The binder covers a patch of thiol reductase thioredoxin from Lewinellaceae where helices, strands and their connecting loops present a mix of hydrophobic side chains, acidic groups and exposed backbone.

Target sequence: MNNRAPYRLFEGNSMSPIISESEEKPVVLLFTAEWLGSAHILETFFKELAPEYPKLVIYKVDVDSNQDLPTQFGISQVPTTVFLRDGEIREYVLGVLSKRKLRQKFQNLLDES

The starting design, a 72-residue minibinder: SPEDRYRGLRPEDRGEVEEMRDRLRELVRTSTDPEKRRIRRLRASLYTYALDNPDQPRDWDGIREGYAALAA

Structure prediction before any mutation:
């Protein structure tokens, strides 16, 4: 059984390790805040889907405790989901997504040639 | 709100964003510092995505402010 946490808090201040990691496996970043009620629904979908996608690296970025990353990505609102592959932003989604749309975006990120 | 500090890309600003993207792409080709090259490449991809999705509101002041340091 895989004991690795499939969805985890990003604790660093630099985008460089995220960019480097995305050159090996696609990366998904969820920018959110603990006090934001609408984000709880989206986080539930992330927790449910993440085990289905072990080839993705999935991070939560807490915008209250991480002030550097949101600025570097130009984040205008939370929740926002950023999809990275090969050191580049592939998609940048504002607001809450349905579970079906989130699954579709995870699959699309993996299927890019 | 009518005073939305987070707004879409105005048509008159497209040229500036294209120039920022193109400058960072050029610097990626000449960068010898791997960390700077990665960050410049990522930021150029953010500008590309913004140009392709002009109606999405963004923190444009934050995006512009970070550019000068990367383009130096």
């Amino acid at each position: 059984m895989n004991n690795r946490a499939p969805y985890r808090l990003f604790e660093g201040n630099s985008m460089s390790p995220i960019i480097s990691e995305s050159e090996e496996k696609p990366v998904v970043l969820l920018f959110t805040a603990e006090w934001l009620g609408s984000a709880h629904i989206l986080e539930t979908f992330f927790k449910e889907l993440a085990p289905e996608y072990p080839k993705l690296v999935i991070y939560k970025v807490d915008v209250d405790s991480n002030q550097d990353l949101p600025t570097q990505f130009g984040i205008s609102q939370v929740p926002t989901t950023v999809f990275l592959r090969d050191g580049e932003i592939r998609e940048y989604v504002l607001g809450v997504l349905s579970k079906r749309k989130l699954r579709q975006k995870f699959q699309n990120l993996l299927d890019e040639s | 709100s009518p005073e939305d500090r987070y707004r879409g890309l105005r048509p008159e600003d497209r040229g500036e964003v294209e120039e920022m993207r193109d400058r960072l792409r050029e610097l990626v080709r000449t960068s010898t510092d791997p960390e700077k090259r990665r960050i410049r490449r990522l930021r150029a991809s953010l500008y590309t995505y913004a140009l392709d999705n002009p109606d999405q509101p963004r923190d444009w002041d934050g995006i512009r402010e970070g550019y000068a340091a990367l383009a130096a």

All structures and effects on binding described here are computed, and none is measured in a laboratory. Each mutant is built on and compared with the running best, initially the starting design.

What happens with Glu35Gln and Tyr49Phe? Both sit in the binder's second helix, where Glu35 touches target Ser16, and Tyr49 lies along target Ile89 to Tyr92, hydrogen-bonding to the Tyr92 backbone.

Prediction: Predicted affinity decreases sharply. Gln35 hydrogen-bonds to target Ser16, while Phe49 keeps the packing but loses the bond. Binder Arg41 also switches its salt bridge from target Glu88 to Glu23. These polar changes may matter, but neither replacement is isolated.

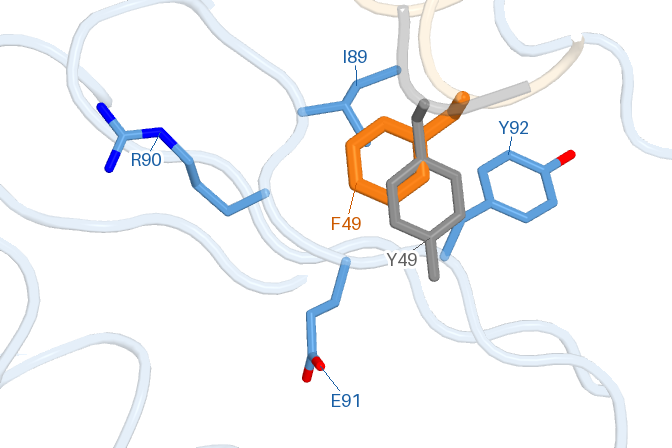
Tyr49Phe, with the old side chain gray, the new one orange and target Ile89 to Tyr92 blue. In every panel, a dashed line is a polar contact in that particular model; the text goes by what most predictions agree on, which may be fewer bonds.

What about Ser45Arg with Pro57Val? Ser45, in the second helix, rests against target Glu88 and hydrogen-bonds to the Ile89 backbone. Loop residue Pro57 touches target Leu94 and bonds through its backbone to Ser76.

Prediction: There is a large decrease in predicted affinity, and the binder has no reliable placement. Arginine may be too long for serine's close fit against the strand, though Val57 could contribute.

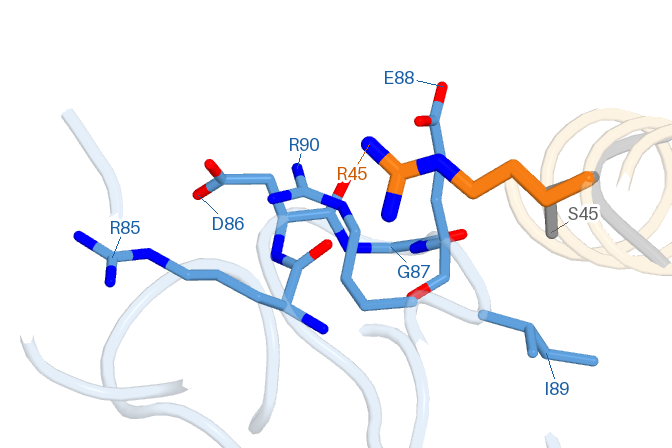
Ser45Arg overlaid on the earlier pose, beside target Arg85 to Arg90.

How does Ser45Ile fare alone, at that same contact with target Glu88 and Ile89?

Prediction: Predicted affinity decreases greatly, again without a dependable pose. Isoleucine adds branched bulk and has no hydroxyl, so crowding, a lost hydrogen bond or both are plausible causes.

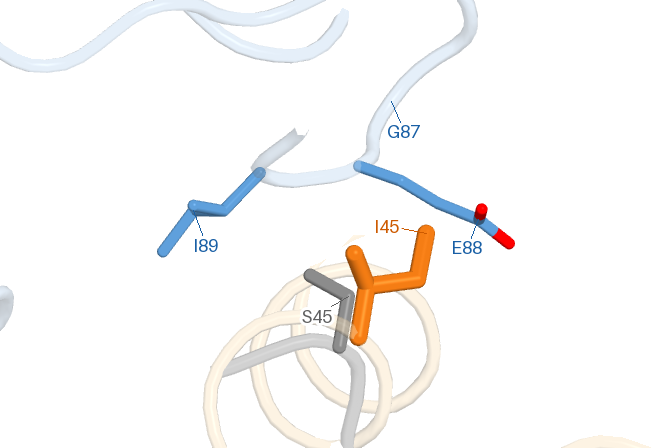
Ser45Ile overlaid on the earlier pose, beside target Gly87, Glu88 and Ile89.

What does Arg58Met do in the binder's loop, where arginine only grazes target Gly74, Ser76 and Tyr92?

Prediction: Predicted affinity increases, and this mutant becomes the running best. Met58 settles against target Tyr92, whose ring probably suits a flexible, nonpolar neighbour. Hydrogen bonds also shift: binder Tyr6 and Arg43 gain them with target Gln77 and Thr71, while binder Tyr49 and Pro57 lose theirs.

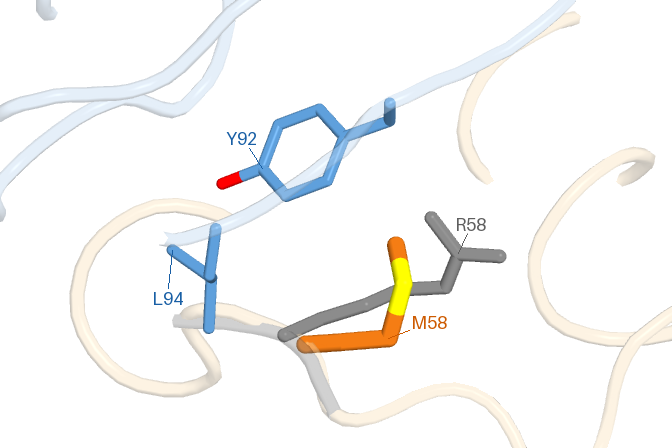
Arg58Met near target Tyr92 and Leu94, with the old binder overlaid on the new pose.

What follows from Tyr6Phe with Gln56Phe? Of these loop residues, Tyr6 now touches and hydrogen-bonds to target Gln77, while Gln56 hardly reaches target Tyr92 and Val93.

Prediction: Predicted affinity increases, and both replacements carry forward. Phe6 rests on target Ser76, and Phe56 covers target Tyr92 and Leu94. Burying that hydrophobic surface is a plausible benefit, although the credit cannot be divided.

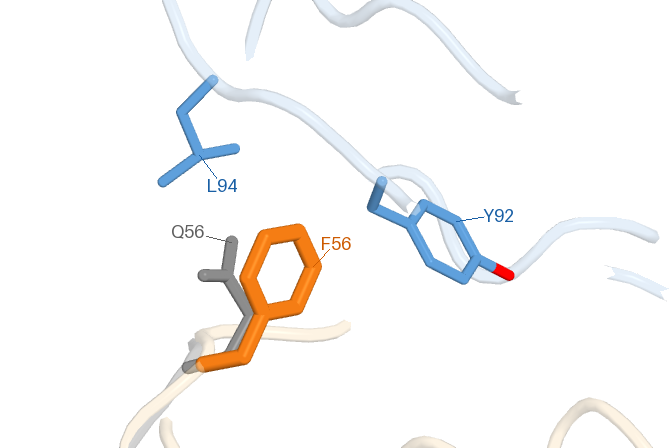
Gln56Phe beside target Tyr92 and Leu94, with the old binder overlaid on the new pose.

How do Ser45Ala and Asp59Glu behave together? Ser45 bonds to the target's Ile89 backbone, and loop residue Asp59 sits against target Gly74, their backbones hydrogen-bonded.

Prediction: Predicted affinity decreases steeply, and no trustworthy pose emerges. Alanine is unlikely to crowd the strand, which suggests that serine's hydroxyl matters, but the longer Glu59 may also interfere.

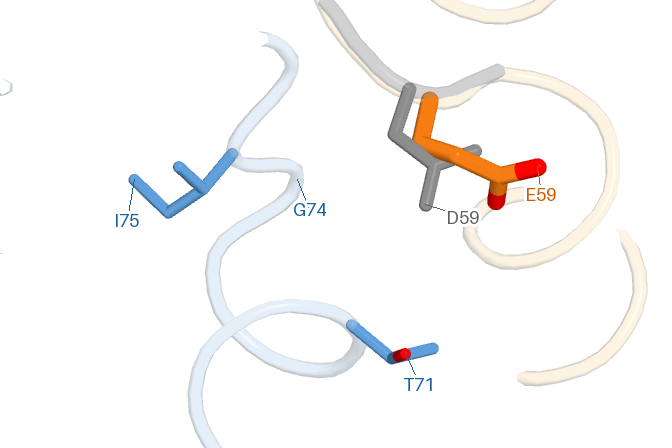
Asp59Glu overlaid on the earlier pose, near target Thr71, Gly74 and Ile75.

And Tyr49Gln with Asp59Asn? In the running best, Tyr49 lies on target Glu91 and Tyr92, again bonded to the latter's backbone, while Asp59 holds target Gly74.

Prediction: The decrease in predicted affinity is large. Gln49 only brushes target Tyr92, and Asn59 leaves target Gly74 for Ser76. Reduced strand packing, the lost backbone pairing or both could be responsible.

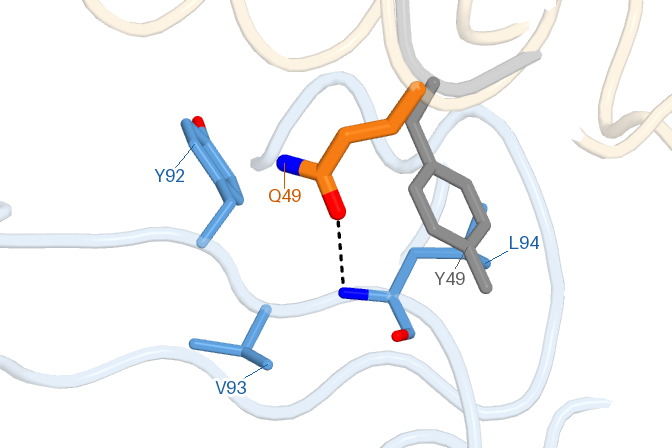
Tyr49Gln near target Tyr92, Val93 and Leu94, with the old binder overlaid on the new pose.

What comes of Leu46Phe with Tyr49Ile? Leu46, in the second helix, contacts target Phe73 and Ile89, and Tyr49 contacts target Glu91 and Tyr92.

Prediction: Predicted affinity decreases markedly. Phe46 adds contacts with target Gly74 and Tyr92, and Ile49 keeps only Tyr92. Binder Glu35 and Ile63 lose touch with target Ser16 and Gly74, so the larger ring may disturb how the helix sits.

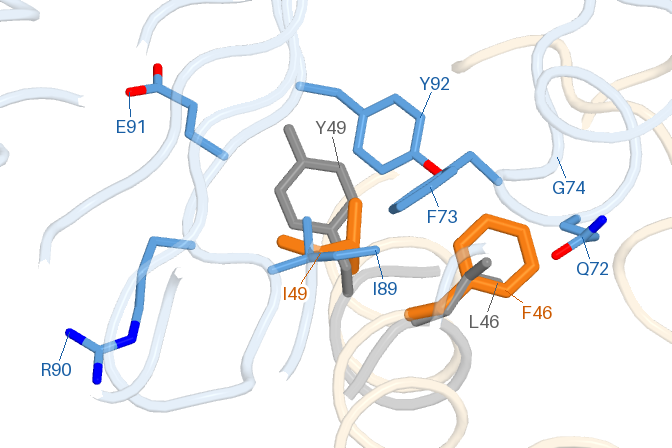
Leu46Phe and Tyr49Ile among target Gln72 to Gly74 and Ile89 to Tyr92.

What is the effect of Gly62Ala, in the third helix, where glycine scarcely meets target Thr71?

Prediction: Predicted affinity is essentially unchanged, and the running best stands. The added methyl group reaches target Thr71, but this small contact apparently counts for little.

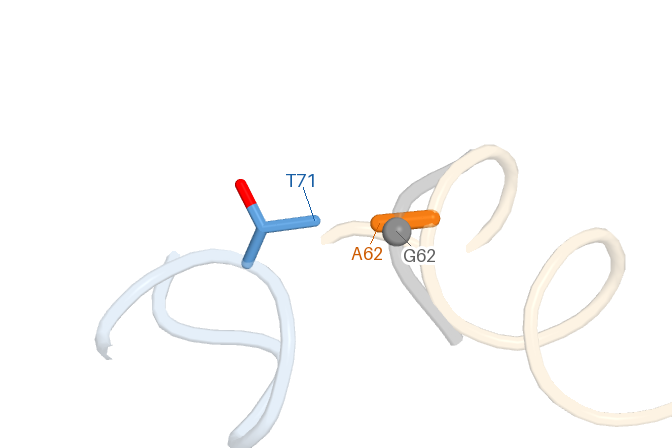
Gly62Ala beside target Thr71.

What if Tyr49Phe accompanies Phe56Gly? Tyr49 touches target Glu91 and bonds to the Tyr92 backbone, while Phe56 covers target Tyr92 and Leu94.

Prediction: Predicted affinity decreases sharply. Phe49 keeps only its packing against target Tyr92, and Gly56 hardly reaches target Leu94. Glycine probably uncovers the patch and loosens the loop, though Phe49 may share the cost.

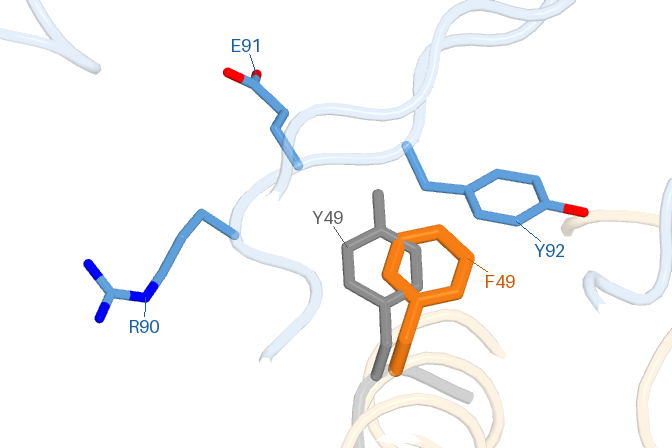
Tyr49Phe beside target Arg90, Glu91 and Tyr92.

How about Glu35Tyr, at the contact with target Ser16, together with Ser45His, at the contact with target Glu88 and Ile89?

Prediction: A large decrease in predicted affinity leaves the binder's position uncertain. The result fits a need for serine at binder position 45, without ruling out a cost from Tyr35.

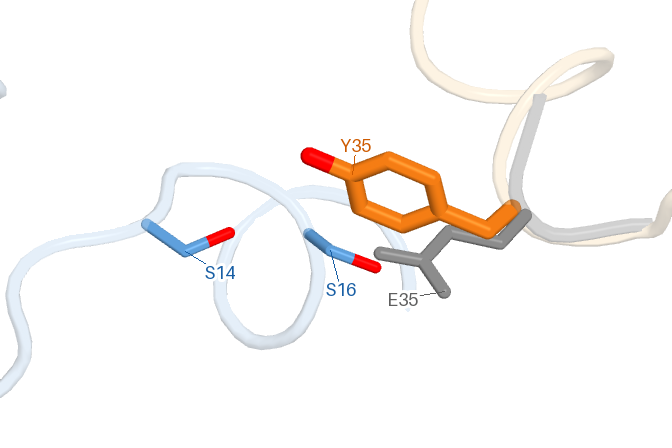
Glu35Tyr overlaid on the earlier pose, near target Ser14 and Ser16.

What happens when Ser45Ala is paired with Glu65Arg? Ser45 bonds to target Ile89, whereas loop residue Glu65 only skims target Thr71.

Prediction: Predicted affinity decreases greatly. Ala45 still touches target Glu88 but loses the hydrogen bond, and Arg65 finds no lasting partner. Since Glu65 makes so little contact, the missing hydroxyl seems the likelier cause.

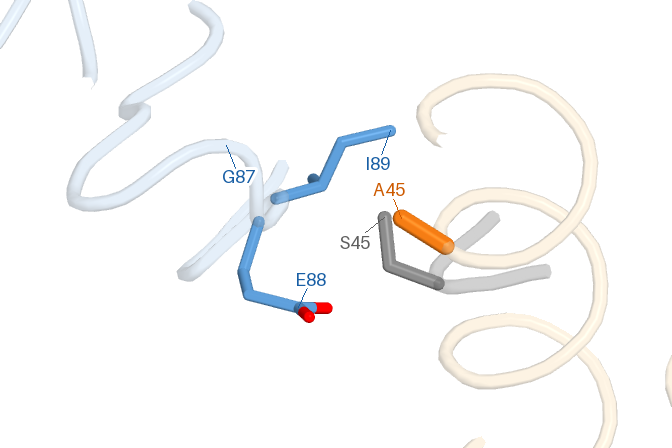
Ser45Ala beside target Gly87, Glu88 and Ile89.

What does Leu42Ile do in the second helix, where leucine nestles among target Met15, Ile19, Phe73 and Ile89?

Prediction: Predicted affinity holds about level, and the replacement is not kept. Ile42 trades target Phe73 for Gly87 and Glu88 while retaining the rest, suggesting that this hydrophobic site accepts either shape.

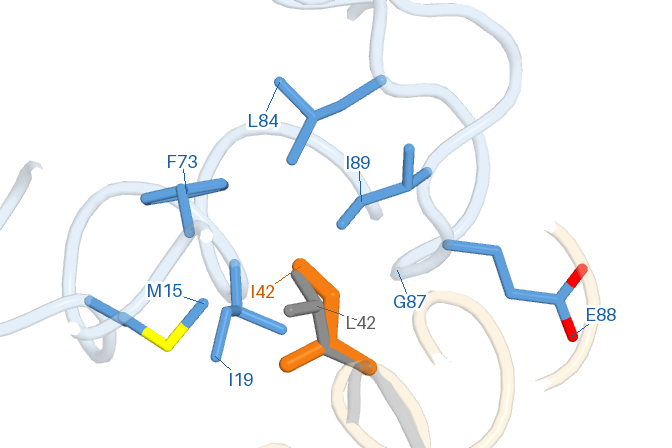
Leu42Ile among target Met15, Ile19, Phe73, Leu84 and Gly87 to Ile89.

And Arg41Leu with Pro57Asp? Arg41, in the second helix, forms a salt bridge with target Glu88 and bonds to the Asp86 backbone. Pro57 meets target Ser76 and Leu94.

Prediction: Predicted affinity decreases. Leu41 merely grazes target Gly87, while Asp57 keeps the backbone bond to target Ser76 but leaves Leu94. Losing either the charge pair or the nonpolar contact could explain this.

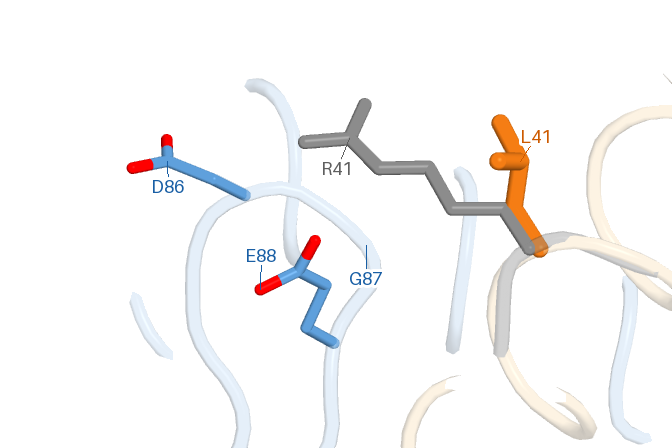
Arg41Leu beside target Asp86, Gly87 and Glu88.

How do Glu35Asp and Tyr49Trp fare, where Glu35 touches target Ser16 and Tyr49 lies on target Glu91 and Tyr92?

Prediction: Little changes in predicted affinity, so the running best stays. The shorter Asp35 scarcely reaches target Ser16, while binder Ile39 picks up target Ile19. Trp49 preserves the packing without the backbone hydrogen bond, which suggests that bond is dispensable.

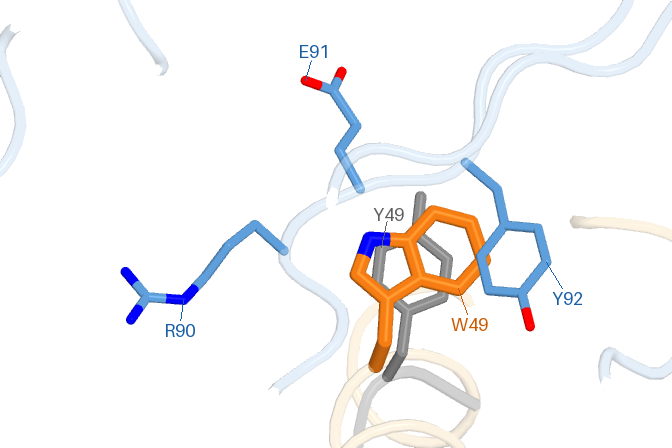
Tyr49Trp beside target Arg90, Glu91 and Tyr92.

What results from Tyr49Ile with Glu65Leu? Tyr49 contacts target Glu91 and Tyr92, and Glu65 lies at the fringe of target Thr71.

Prediction: Predicted affinity increases, and both replacements enter the running best. Ile49 fits against target Ile89 and Tyr92, while Leu65 still only skims target Thr71. Binder Ser45 and Leu46 gain packing against target Ile89 and Tyr92 respectively, and the Met58 backbone bonds to target Ser76, though some contacts lapse, including Arg41's bond to target Asp86. A snugger fit along the strand may be the reason. The contrast with the earlier Tyr49Ile mutant implicates Phe46 there, although Leu65 may help in ways the contacts do not show.

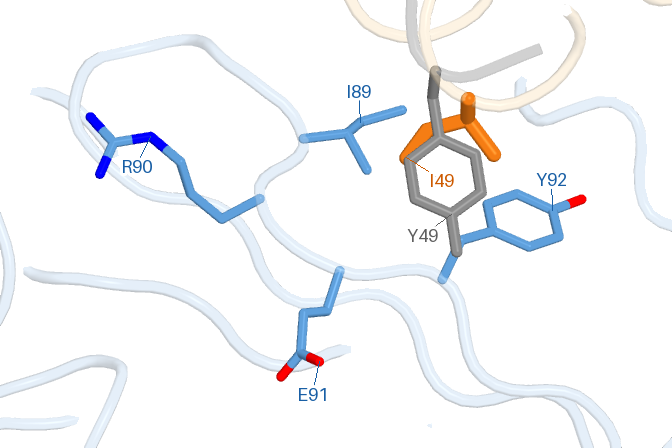
Tyr49Ile beside target Ile89 to Tyr92.

What of Pro57Ser with Met58Ser? Both old residues bond through their backbones to target Ser76, and their side chains touch target Leu94 and Tyr92 respectively.

Prediction: Predicted affinity decreases steeply. Ser57 hydrogen-bonds to target Ser76, which Ser58 only brushes, and both nonpolar contacts vanish. Binder Phe56 also leaves target Leu94, and Asp59 loses its bond to target Gly74. Small polar residues probably leave the loop too flexible and poorly packed.

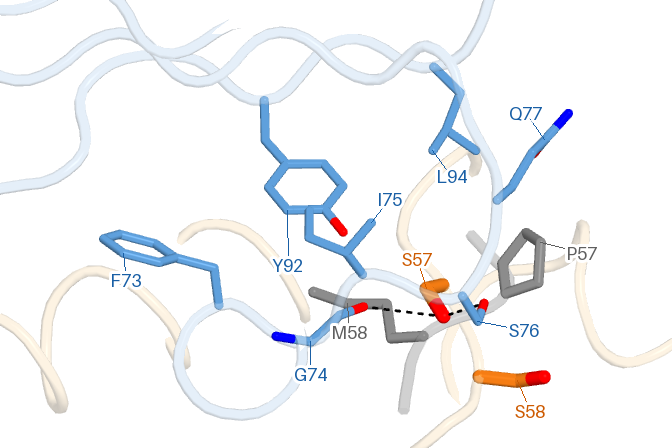
Pro57Ser and Met58Ser near target Phe73 to Gln77, Tyr92 and Leu94.

Which design comes out best overall? It carries Tyr6Phe, Tyr49Ile, Gln56Phe, Arg58Met and Glu65Leu, with a confidently modelled interface and predicted affinity far above that of the starting design.

Its sequence: SPEDRFRGLRPEDRGEVEEMRDRLRELVRTSTDPEKRRIRRLRASLYTIALDNPDFPMDWDGIRLGYAALAA

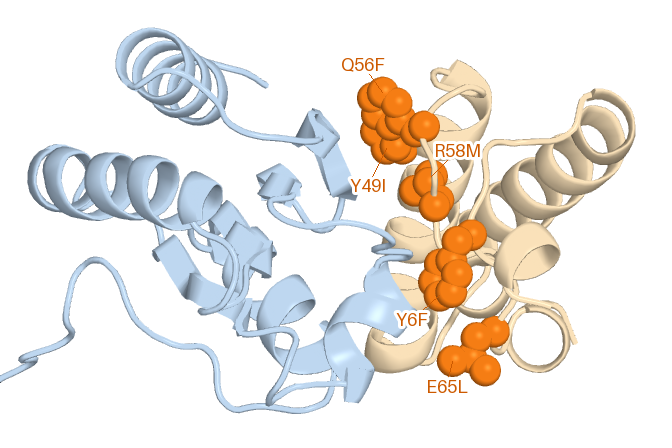
The final complex, with the target pale blue, the binder pale orange and side chains that differ from the start as orange spheres.

What does this target want from a binder? The predictions favor a helix laid against the target's Glu88 to Tyr92 stretch, with binder Ser45 hydrogen-bonded to the Ile89 backbone. Around that serine, they favor leucine or isoleucine at binder position 42, leucine at 46, and arginine at 41 to pair with target Glu88. Binder position 49 appears to need hydrophobic packing: isoleucine features in the best design, and tyrosine and tryptophan are tolerated, although both mutants containing phenylalanine there fare poorly.

In the binder's loop, the predictions favor nonpolar Phe56, Pro57 and Met58 over target Tyr92 and Leu94, with backbone bonds to target Ser76 and, from Asp59, to target Gly74. They argue most clearly against replacing binder Ser45. On the less direct evidence of paired replacements, they also discourage extra bulk at binder position 46, removing the charge at 41, altering Asp59, and placing small or polar residues at 56 to 58.